Substitutions in a minibinder against a DUF2116 family Zn-ribbon domain-containing protein

Target sequence: MKNCLECNEKIIGREDKKFCSDGCRNAYNNKINKDSTNLMRNINNKLRKNYRILSDLNPEGKGKISRTKLLSKGFDFEFFTSVLITKTGNTYYFLYDQGYRILEDDYYMLVKKEN

Starting binder, 65 residues: MERILRRLLRALENRPDADRENVRFAMATTRELLAKPEVTDEDMEDLEDFLQIQGLAEEIAIVQQ

A model of the two together, with the target as the first chain:
């Protein structure tokens, strides 16, 4: 005995039937597609925001900024696209071509690399 | 440190691709360090990292001397 994946009502029909109607099937699939699109959109928005913050703060391609200033702009340290560990052993986090490195006293070095 | 920085700047300026953004950034950074009254070991390490980030491998050898 199976229940509809969308409305949870009893399904009448073949054993492989997952939805009680085309309407429920369409609603279910639309929800799943919307949820995954929303997840990717939300992550991409955070990445874009972080990128724009670094780009605006570092027009010269190299700079230094406080953690407080980054946080005041809404920077989210949880989101980055790549990590580079240099030959000197320093770790740089990149939002695409805009990067940062943790310094002492809650400061960050900002760097831009050529695309 | 000043002698190394002047060698680096000359090497960057003599590159056939000196107009590229990454080389221009490296030249600007080098000129800023030359204008400082005192350049630290930390400044030189940061410069080495910057050269690596810009893909300027030949110039890294100059800084390591």
């Amino acid at each position: 005995m199976k229940n509809c994946l969308e409305c949870n009502e009893k399904i009448i029909g073949r054993e492989d039937k997952k939805f009680c109607s085309d309407g429920c099937r369409n609603a279910y699939n639309n929800k799943i597609n919307k949820d995954s699109t929303n997840l990717m959109r939300n992550i991409n928005n955070k990445l874009r925001k972080n990128y724009r913050i670094l780009s605006d703060l570092n027009p010269e391609g190299k700079g230094k900024i406080s953690r407080t200033k980054l946080l005041s702009k809404g920077f989210d340290f949880e989101f980055f696209t790549s990590v580079l560990i240099t030959k000197t052993g320093n770790t740089y986090y990149f939002l695409y071509d805009q990067g940062y490195r943790i310094l002492e006293d809650d400061y960050y070095m900002l760097v831009k690399k050529e695309n | 440190m000043e002698r190394i920085l002047r060698r680096l700047l000359r090497a960057l300026e003599n590159r056939p691709d000196a107009d590229r953004e990454n080389v221009r950034f490296a030249m600007a950074t080098t000129r800023e360090l030359l204008a400082k009254p005192e350049v630290t070991d930390e400044d030189m390490e940061d410069l080495e990292d910057f050269l690596q980030i810009q893909g300027l491998a030949e110039e890294i050898a100059i800084v390591q001397q």

The site on the target, a DUF2116 family Zn-ribbon domain-containing protein, consisted of strands bearing K62, T86, N90, Y92, F94, R101, M109, V111 and K112, bordered by loop residues that included E60, G61, K87, T88 and the C-terminal stretch from K113 to N115. Helix 3 of the binder lay across this surface from E45 to Q54, while helix 2 reached the target's E60 to K62 segment and its C-terminal end. All structures and outcomes described here were predicted by a model and have not been verified by experiment.

Each design was compared with its parent sequence, the best one up to that point, beginning with the starting binder. All substitutions were in the binder.

Design 1. In the E45D/I53T variant, the predicted interaction with the target was greatly weakened. In the parent, E45 had rested on target T88 and hydrogen-bonded to N90, while I53 sat against target Y92, F94 and K113. The variant could not be placed reliably on the target. A small polar threonine may have suited the aromatic patch poorly, but its effect could not be separated from that of the shorter acid.

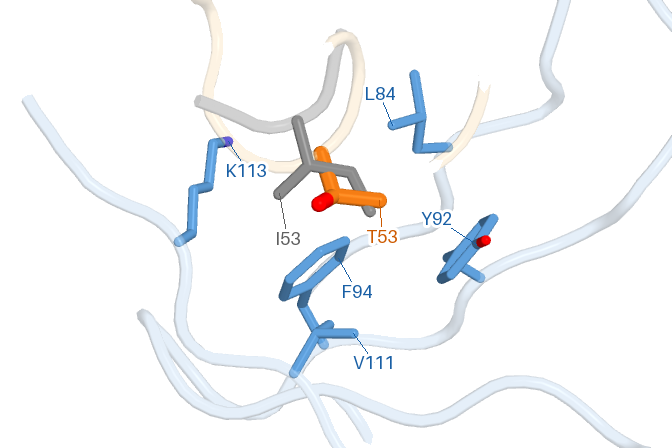
Binder substitution I53T, with the old side chain in gray, the new one in orange, and target residues L84, Y92, F94, V111 and K113 in blue. In every panel, a dashed line is a polar contact in that particular model; the discussion ignores those that don't recur across predictions.

Design 2. The I53V variant's predicted affinity for the target decreased. Valine still reached target F94 and K113 but no longer met Y92, and binder D49 gained a contact with target N90. Valine is also hydrophobic and branched, so the loss suggested that isoleucine's extra carbon helped cover the aromatic patch.

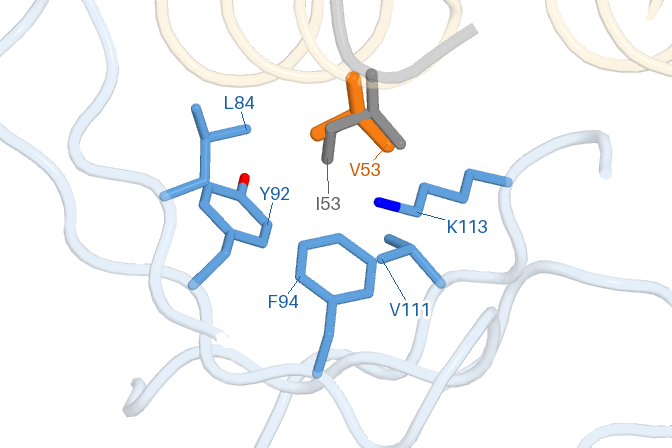
I53V beside target Y92, F94, V111 and K113.

Design 3. Per the model, E45G with E48H probably enhanced recognition of the target. Glycine gave up the hydrogen bond to target N90 and only grazed T88, whereas histidine kept the old glutamate's contact with target T88 and added K87. Elsewhere, binder R20 and N22 lost their polar links to target E114, and binder E21 traded its salt bridge with target K112 for a position near the like-charged E114. Binder F25 gained contact with E114. Either the histidine's wider contact or the removal of an acid could have helped. This design became the parent sequence.

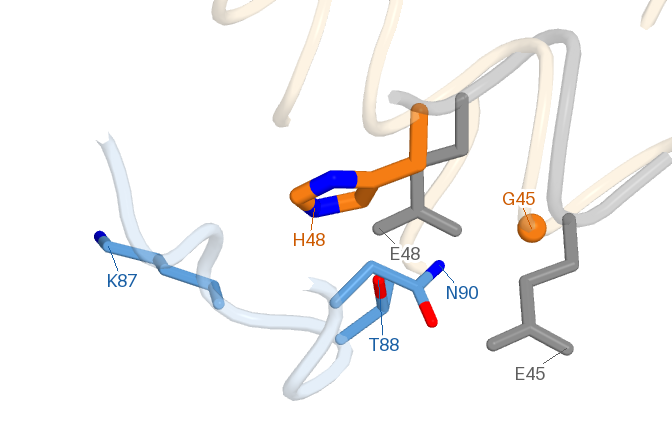
E48H and E45G beside target K87, T88 and N90.

Design 4. In the T29I/G45E variant, the modelled interaction was much weakened. Isoleucine lay against target K62 but could not form the hydrogen bond that T29 had made with it in the parent. The restored glutamate met target T88 without recovering its bond to N90. The cost could have come from the lost hydroxyl, an acid lacking a polar partner, or both.

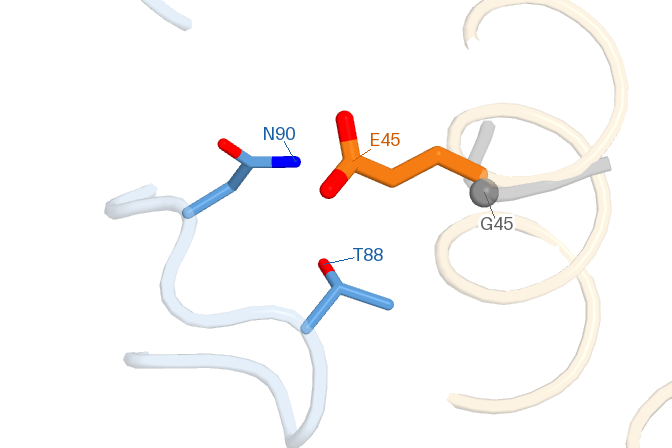
G45E beside target T88 and N90.

Design 5. The Q54H/Q64N variant's computed affinity fell sharply. Q54 had hydrogen-bonded to the target backbone at K112 and E114 and leaned on K113, while Q64, in helix 4, had only brushed target K87. No dependable binding arrangement emerged for the variant. Position 54 seemed the likelier cause, since a rigid ring cannot readily copy glutamine's bonding geometry, but neither substitution was tested alone.

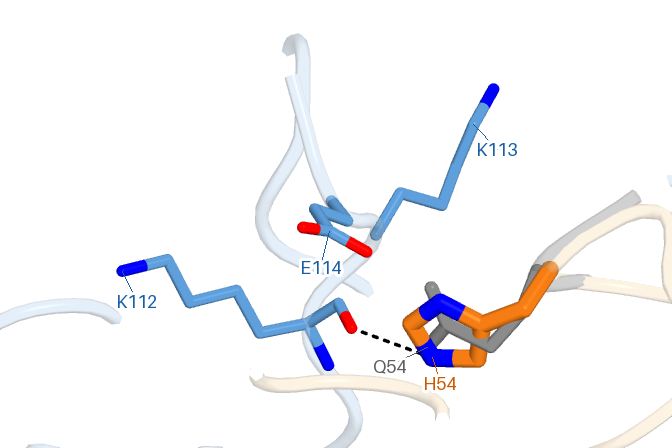
Q54H beside target K112, K113 and E114.

Design 6. Per the model, Q54R probably impaired recognition severely. Arginine kept the backbone hydrogen bond to target K112 but bonded to G61 in place of E114. Binder F25 shifted from target G61 and E114 toward E60, and binder R20 and N22 regained their links to target E114. The longer, charged side chain may have disturbed the fit along the target's C-terminal backbone.

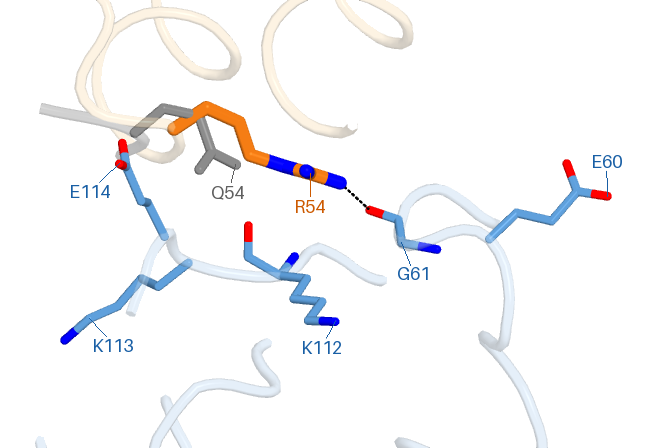
Q54R among target E60, G61, K112, K113 and E114.

Design 7. In the Q52E variant, the predicted interaction was weakened. Like glutamine, glutamate lay against target T86 and hydrogen-bonded to the K87 backbone, and it made further contact with K87. However, binder H48 lost its own contact with that lysine, and binder F25 left target E114. With contacts both gained and lost, the structure offered no clear explanation.

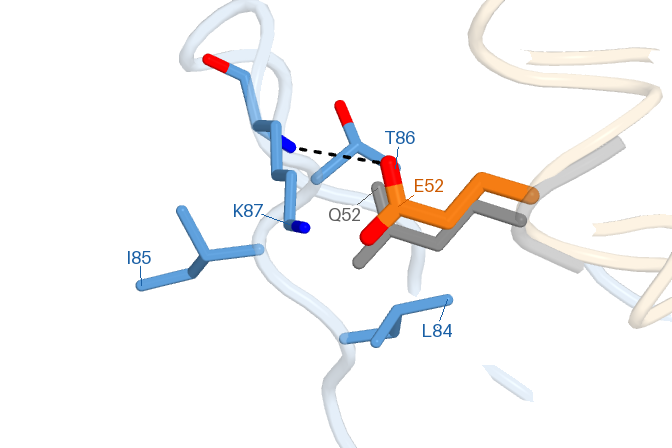
Q52E beside target L84, I85, T86 and K87.

Design 8. The Q54W variant's predicted affinity was roughly maintained. Tryptophan kept a hydrogen bond to the target backbone at K112, lost the one at E114, and settled against target K62 and V111. Binder R20 and E21 regained salt bridges with target E114 and K112, respectively. Burial of the large ring may have offset the lost bond. The substitution was not carried forward.

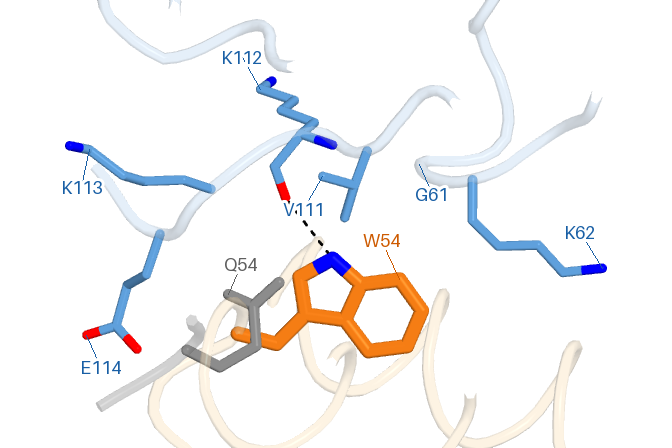
Q54W among target K62, V111, K112 and E114.

Design 9. Per the model, F25N with T29V probably impaired recognition. The F25 ring had covered target G61, K62 and E114, whereas asparagine only skimmed E60 and E114. Valine still met target K62 but lacked threonine's hydrogen bond. Both the lost aromatic surface and the lost hydroxyl were plausible causes.

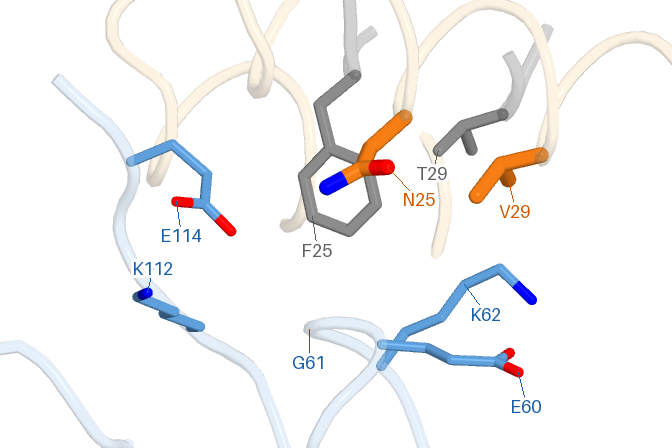
F25N and T29V near target E60, G61, K62 and E114.

Design 10. In the E32K/I53Y variant, the computed interaction was greatly weakened. E32 had formed a salt bridge with target K62, and I53 had fitted against target Y92, F94 and K113. The model found no trustworthy placement for the variant. Lysine would be expected to repel K62, and tyrosine may have been too bulky for the aromatic patch, but their shares of the loss were unknown.

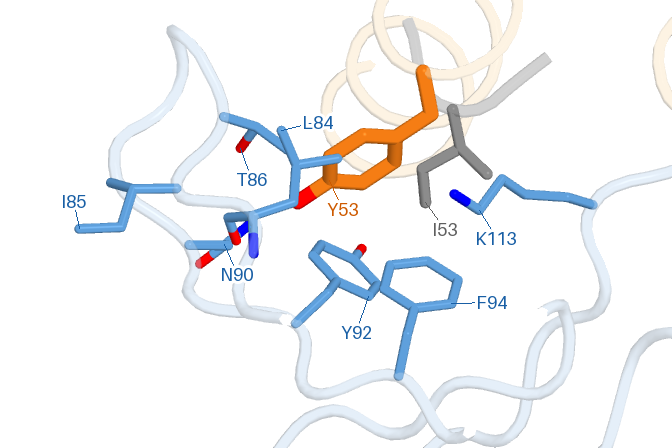
I53Y, with the variant laid onto the parent's pose, near target L84, T86, Y92, F94 and K113.

Design 11. The F25Y variant's modelled affinity decreased. Tyrosine stayed against target G61 and E114 but lost phenylalanine's contact with K62, and binder E21 came into contact with target E114. The added hydroxyl may have kept the ring from lying along the lysine's hydrocarbon chain.

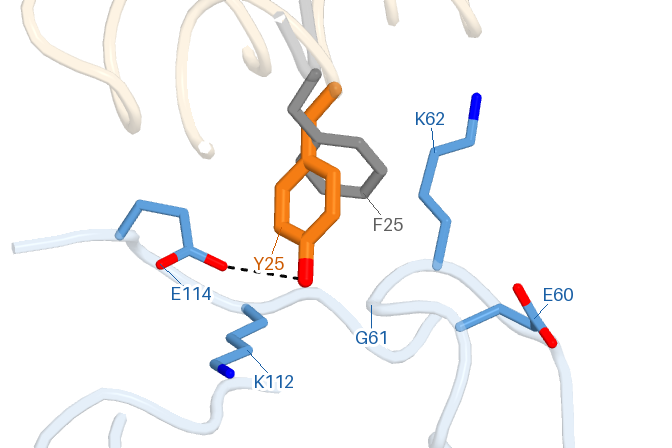
F25Y near target G61, K62, K112 and E114.

Design 12. Per the model, Q54S probably impaired recognition greatly. Serine lost the backbone hydrogen bonds to target K112 and E114 and the contact with K113, retaining only a faint touch on E114. It was presumably too short to span the gap. Renewed salt bridges from binder R20 and E21 did not make up the difference.

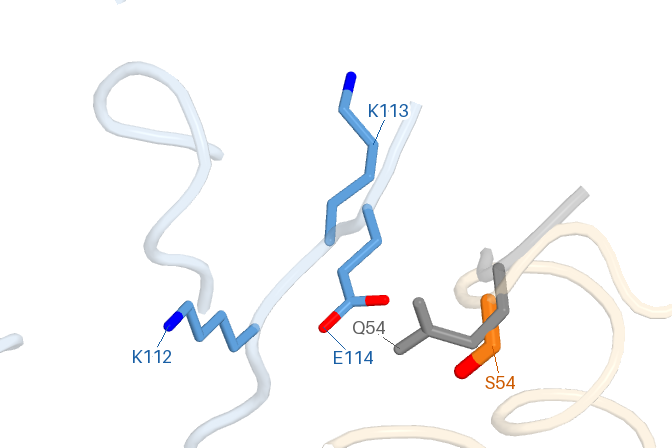
Q54S beside target K112, K113 and E114.

Design 13. In the G45K/Q54M variant, the predicted interaction was much weakened. Lysine, like glycine before it, hardly reached target T88. Methionine made only glancing contact with target K112 and E114, without glutamine's backbone hydrogen bonds. This suggested that length without a hydrogen-bonding group was insufficient at position 54, although the new lysine may also have contributed.

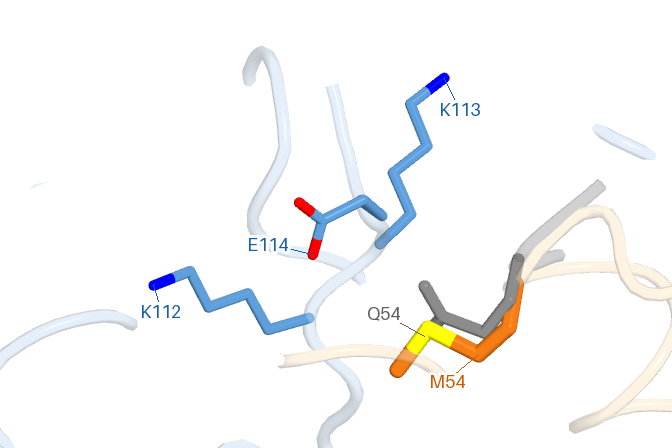
Q54M beside target K112, K113 and E114.

Design 14. The D46V variant's computed affinity decreased. Aspartate's salt bridge with target R101 gave way to a nonpolar contact between valine and target M109. The charge pair was apparently worth more here than the small hydrophobic contact.

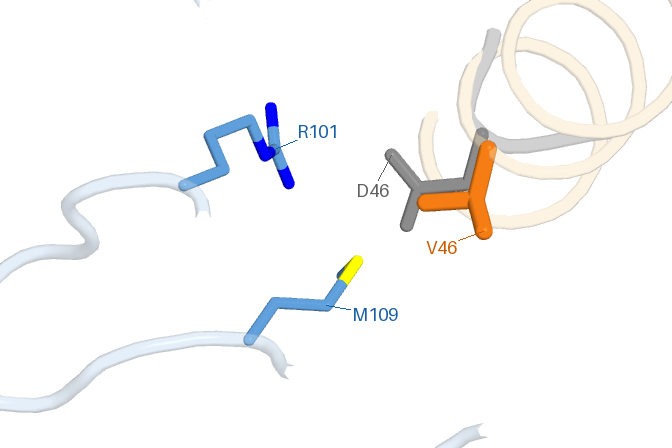
D46V beside target R101 and M109.

Design 15. Per the model, E32R with D49E probably impaired recognition severely. D49 had hydrogen-bonded to target T86, T88, N90 and Y92 and formed a salt bridge with R101, while binder E32 had paired with target K62. The variant's position on the target was too uncertain to assign contacts. Glutamate may have pushed the carboxylate beyond its closely spaced partners, and arginine may have repelled K62; neither effect was isolated.

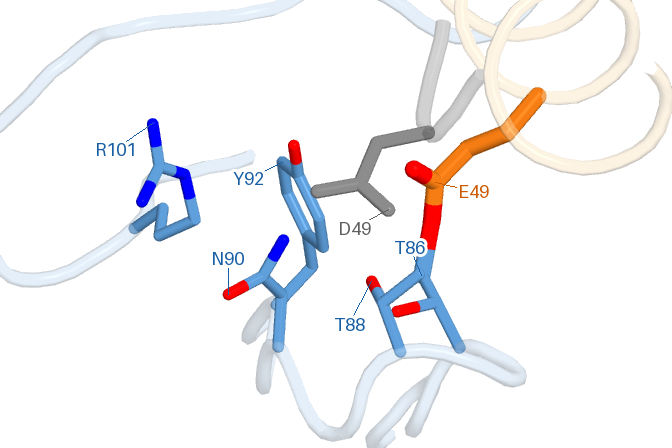
D49E among target T86, T88, N90, Y92 and R101.

Design 16. In the F50L variant, the predicted interaction was strengthened. Phenylalanine had rested on target K62, whereas leucine made no lasting contact with the target. Binder Q54 gained a close contact with target E114, and binder F25 lost one with target G61. These changes did not clearly explain the gain, though a smaller, helix-favoring residue might have let helix 3 sit better. This design became the parent sequence, carrying E45G, E48H and F50L.

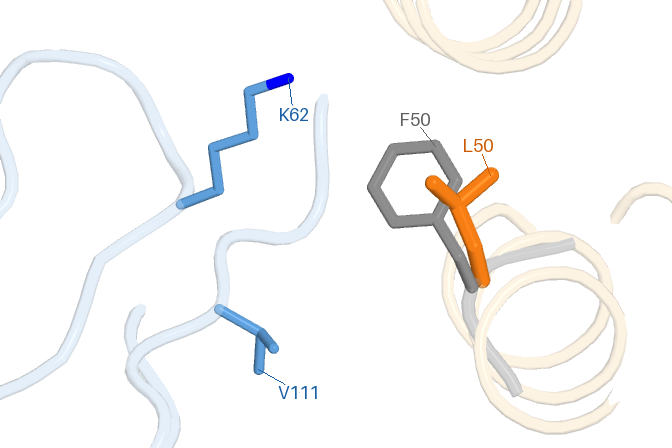
F50L near target K62 and V111.

Design 17. The G45V/H48E variant's predicted affinity increased. Valine sat against target T88, which glycine had scarcely reached. Position 48 returned to its original glutamate, keeping target T88 and giving up K87. A nonpolar contact with the threonine's methyl group was a plausible benefit of valine, but the glutamate could also have contributed. Both substitutions were carried into the new parent sequence.

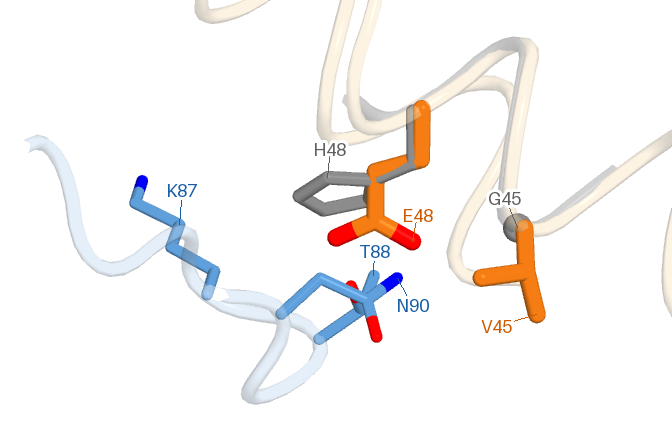
H48E and G45V beside target K87, T88 and N90.

Design 18. Per the model, F25Y probably impaired recognition when made in this parent. Phenylalanine here lay against target G61, K62 and E114. Tyrosine kept E114 and formed a hydrogen bond to the G61 backbone, but lost K62 as it had in design 11. The repeated result suggested that the ring's contact with the lysine mattered more than an added polar bond.

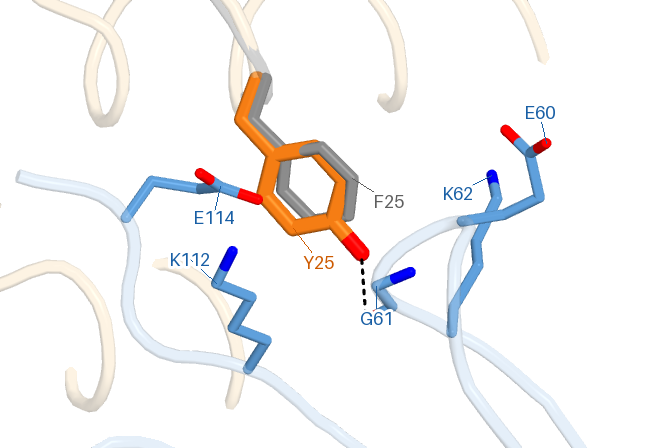
F25Y near target E60, G61, K62 and E114.

Design 19. In the Q52E/Q64N variant, the modelled interaction was essentially preserved. Glutamate retained the contact with target T86 and the hydrogen bond to the K87 backbone, while asparagine lost Q64's marginal touch on K87. Q52E alone had been unfavorable in design 7, so the different parent or the accompanying Q64N may have changed its effect. Neither substitution was kept.

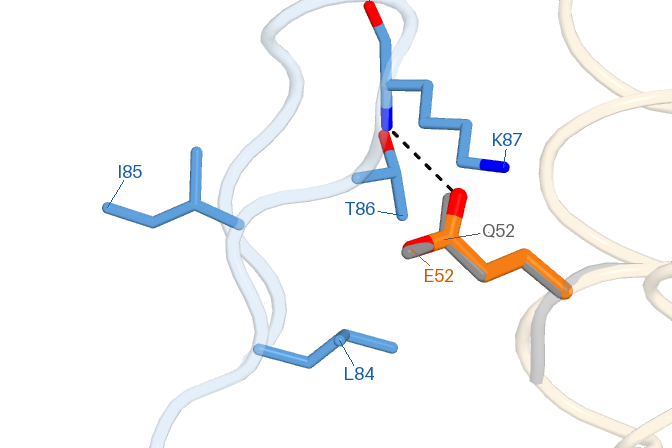
Q52E beside target L84, I85, T86 and K87.

The best design overall was design 17, which differed from the start only by E45V and F50L. It was predicted to bind far better than the starting binder, and its interface was modelled with confidence.

Final binder sequence: MERILRRLLRALENRPDADRENVRFAMATTRELLAKPEVTDEDMVDLEDLLQIQGLAEEIAIVQQ

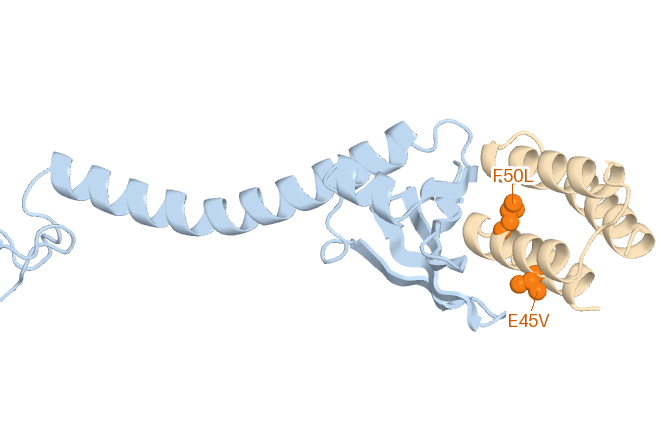
The whole final complex, with the target in pale blue, the binder in pale orange, and the side chains changed from the start, V45 and L50, as orange spheres.

Overall, the predictions favored an interface carried by binder helix 3. They favored a short acid at 49 for the target's polar cluster of T86, T88, N90, Y92 and R101, with another aspartate at 46 facing R101. At 53 they favored isoleucine against target Y92 and F94, where even valine fell short. Position 54 was best served by an uncharged side chain able to hydrogen-bond to the target's C-terminal backbone, with tryptophan about as good as glutamine. Glutamine was also the safer choice at 52, beside the target K87 backbone.

Around this core, the predictions favored phenylalanine at binder position 25 and glutamate at 32, both facing target K62, and leucine over phenylalanine at 50. Valine at 45 and glutamate at 48 were favored as a pair beside target T88. They disfavored tyrosine at 25, valine at 46, and serine or arginine at 54. On the less certain evidence of paired substitutions, they also argued against a positive charge at 32, a nonpolar residue at 29, a longer acid at 49, threonine or tyrosine at 53, and histidine or methionine at 54.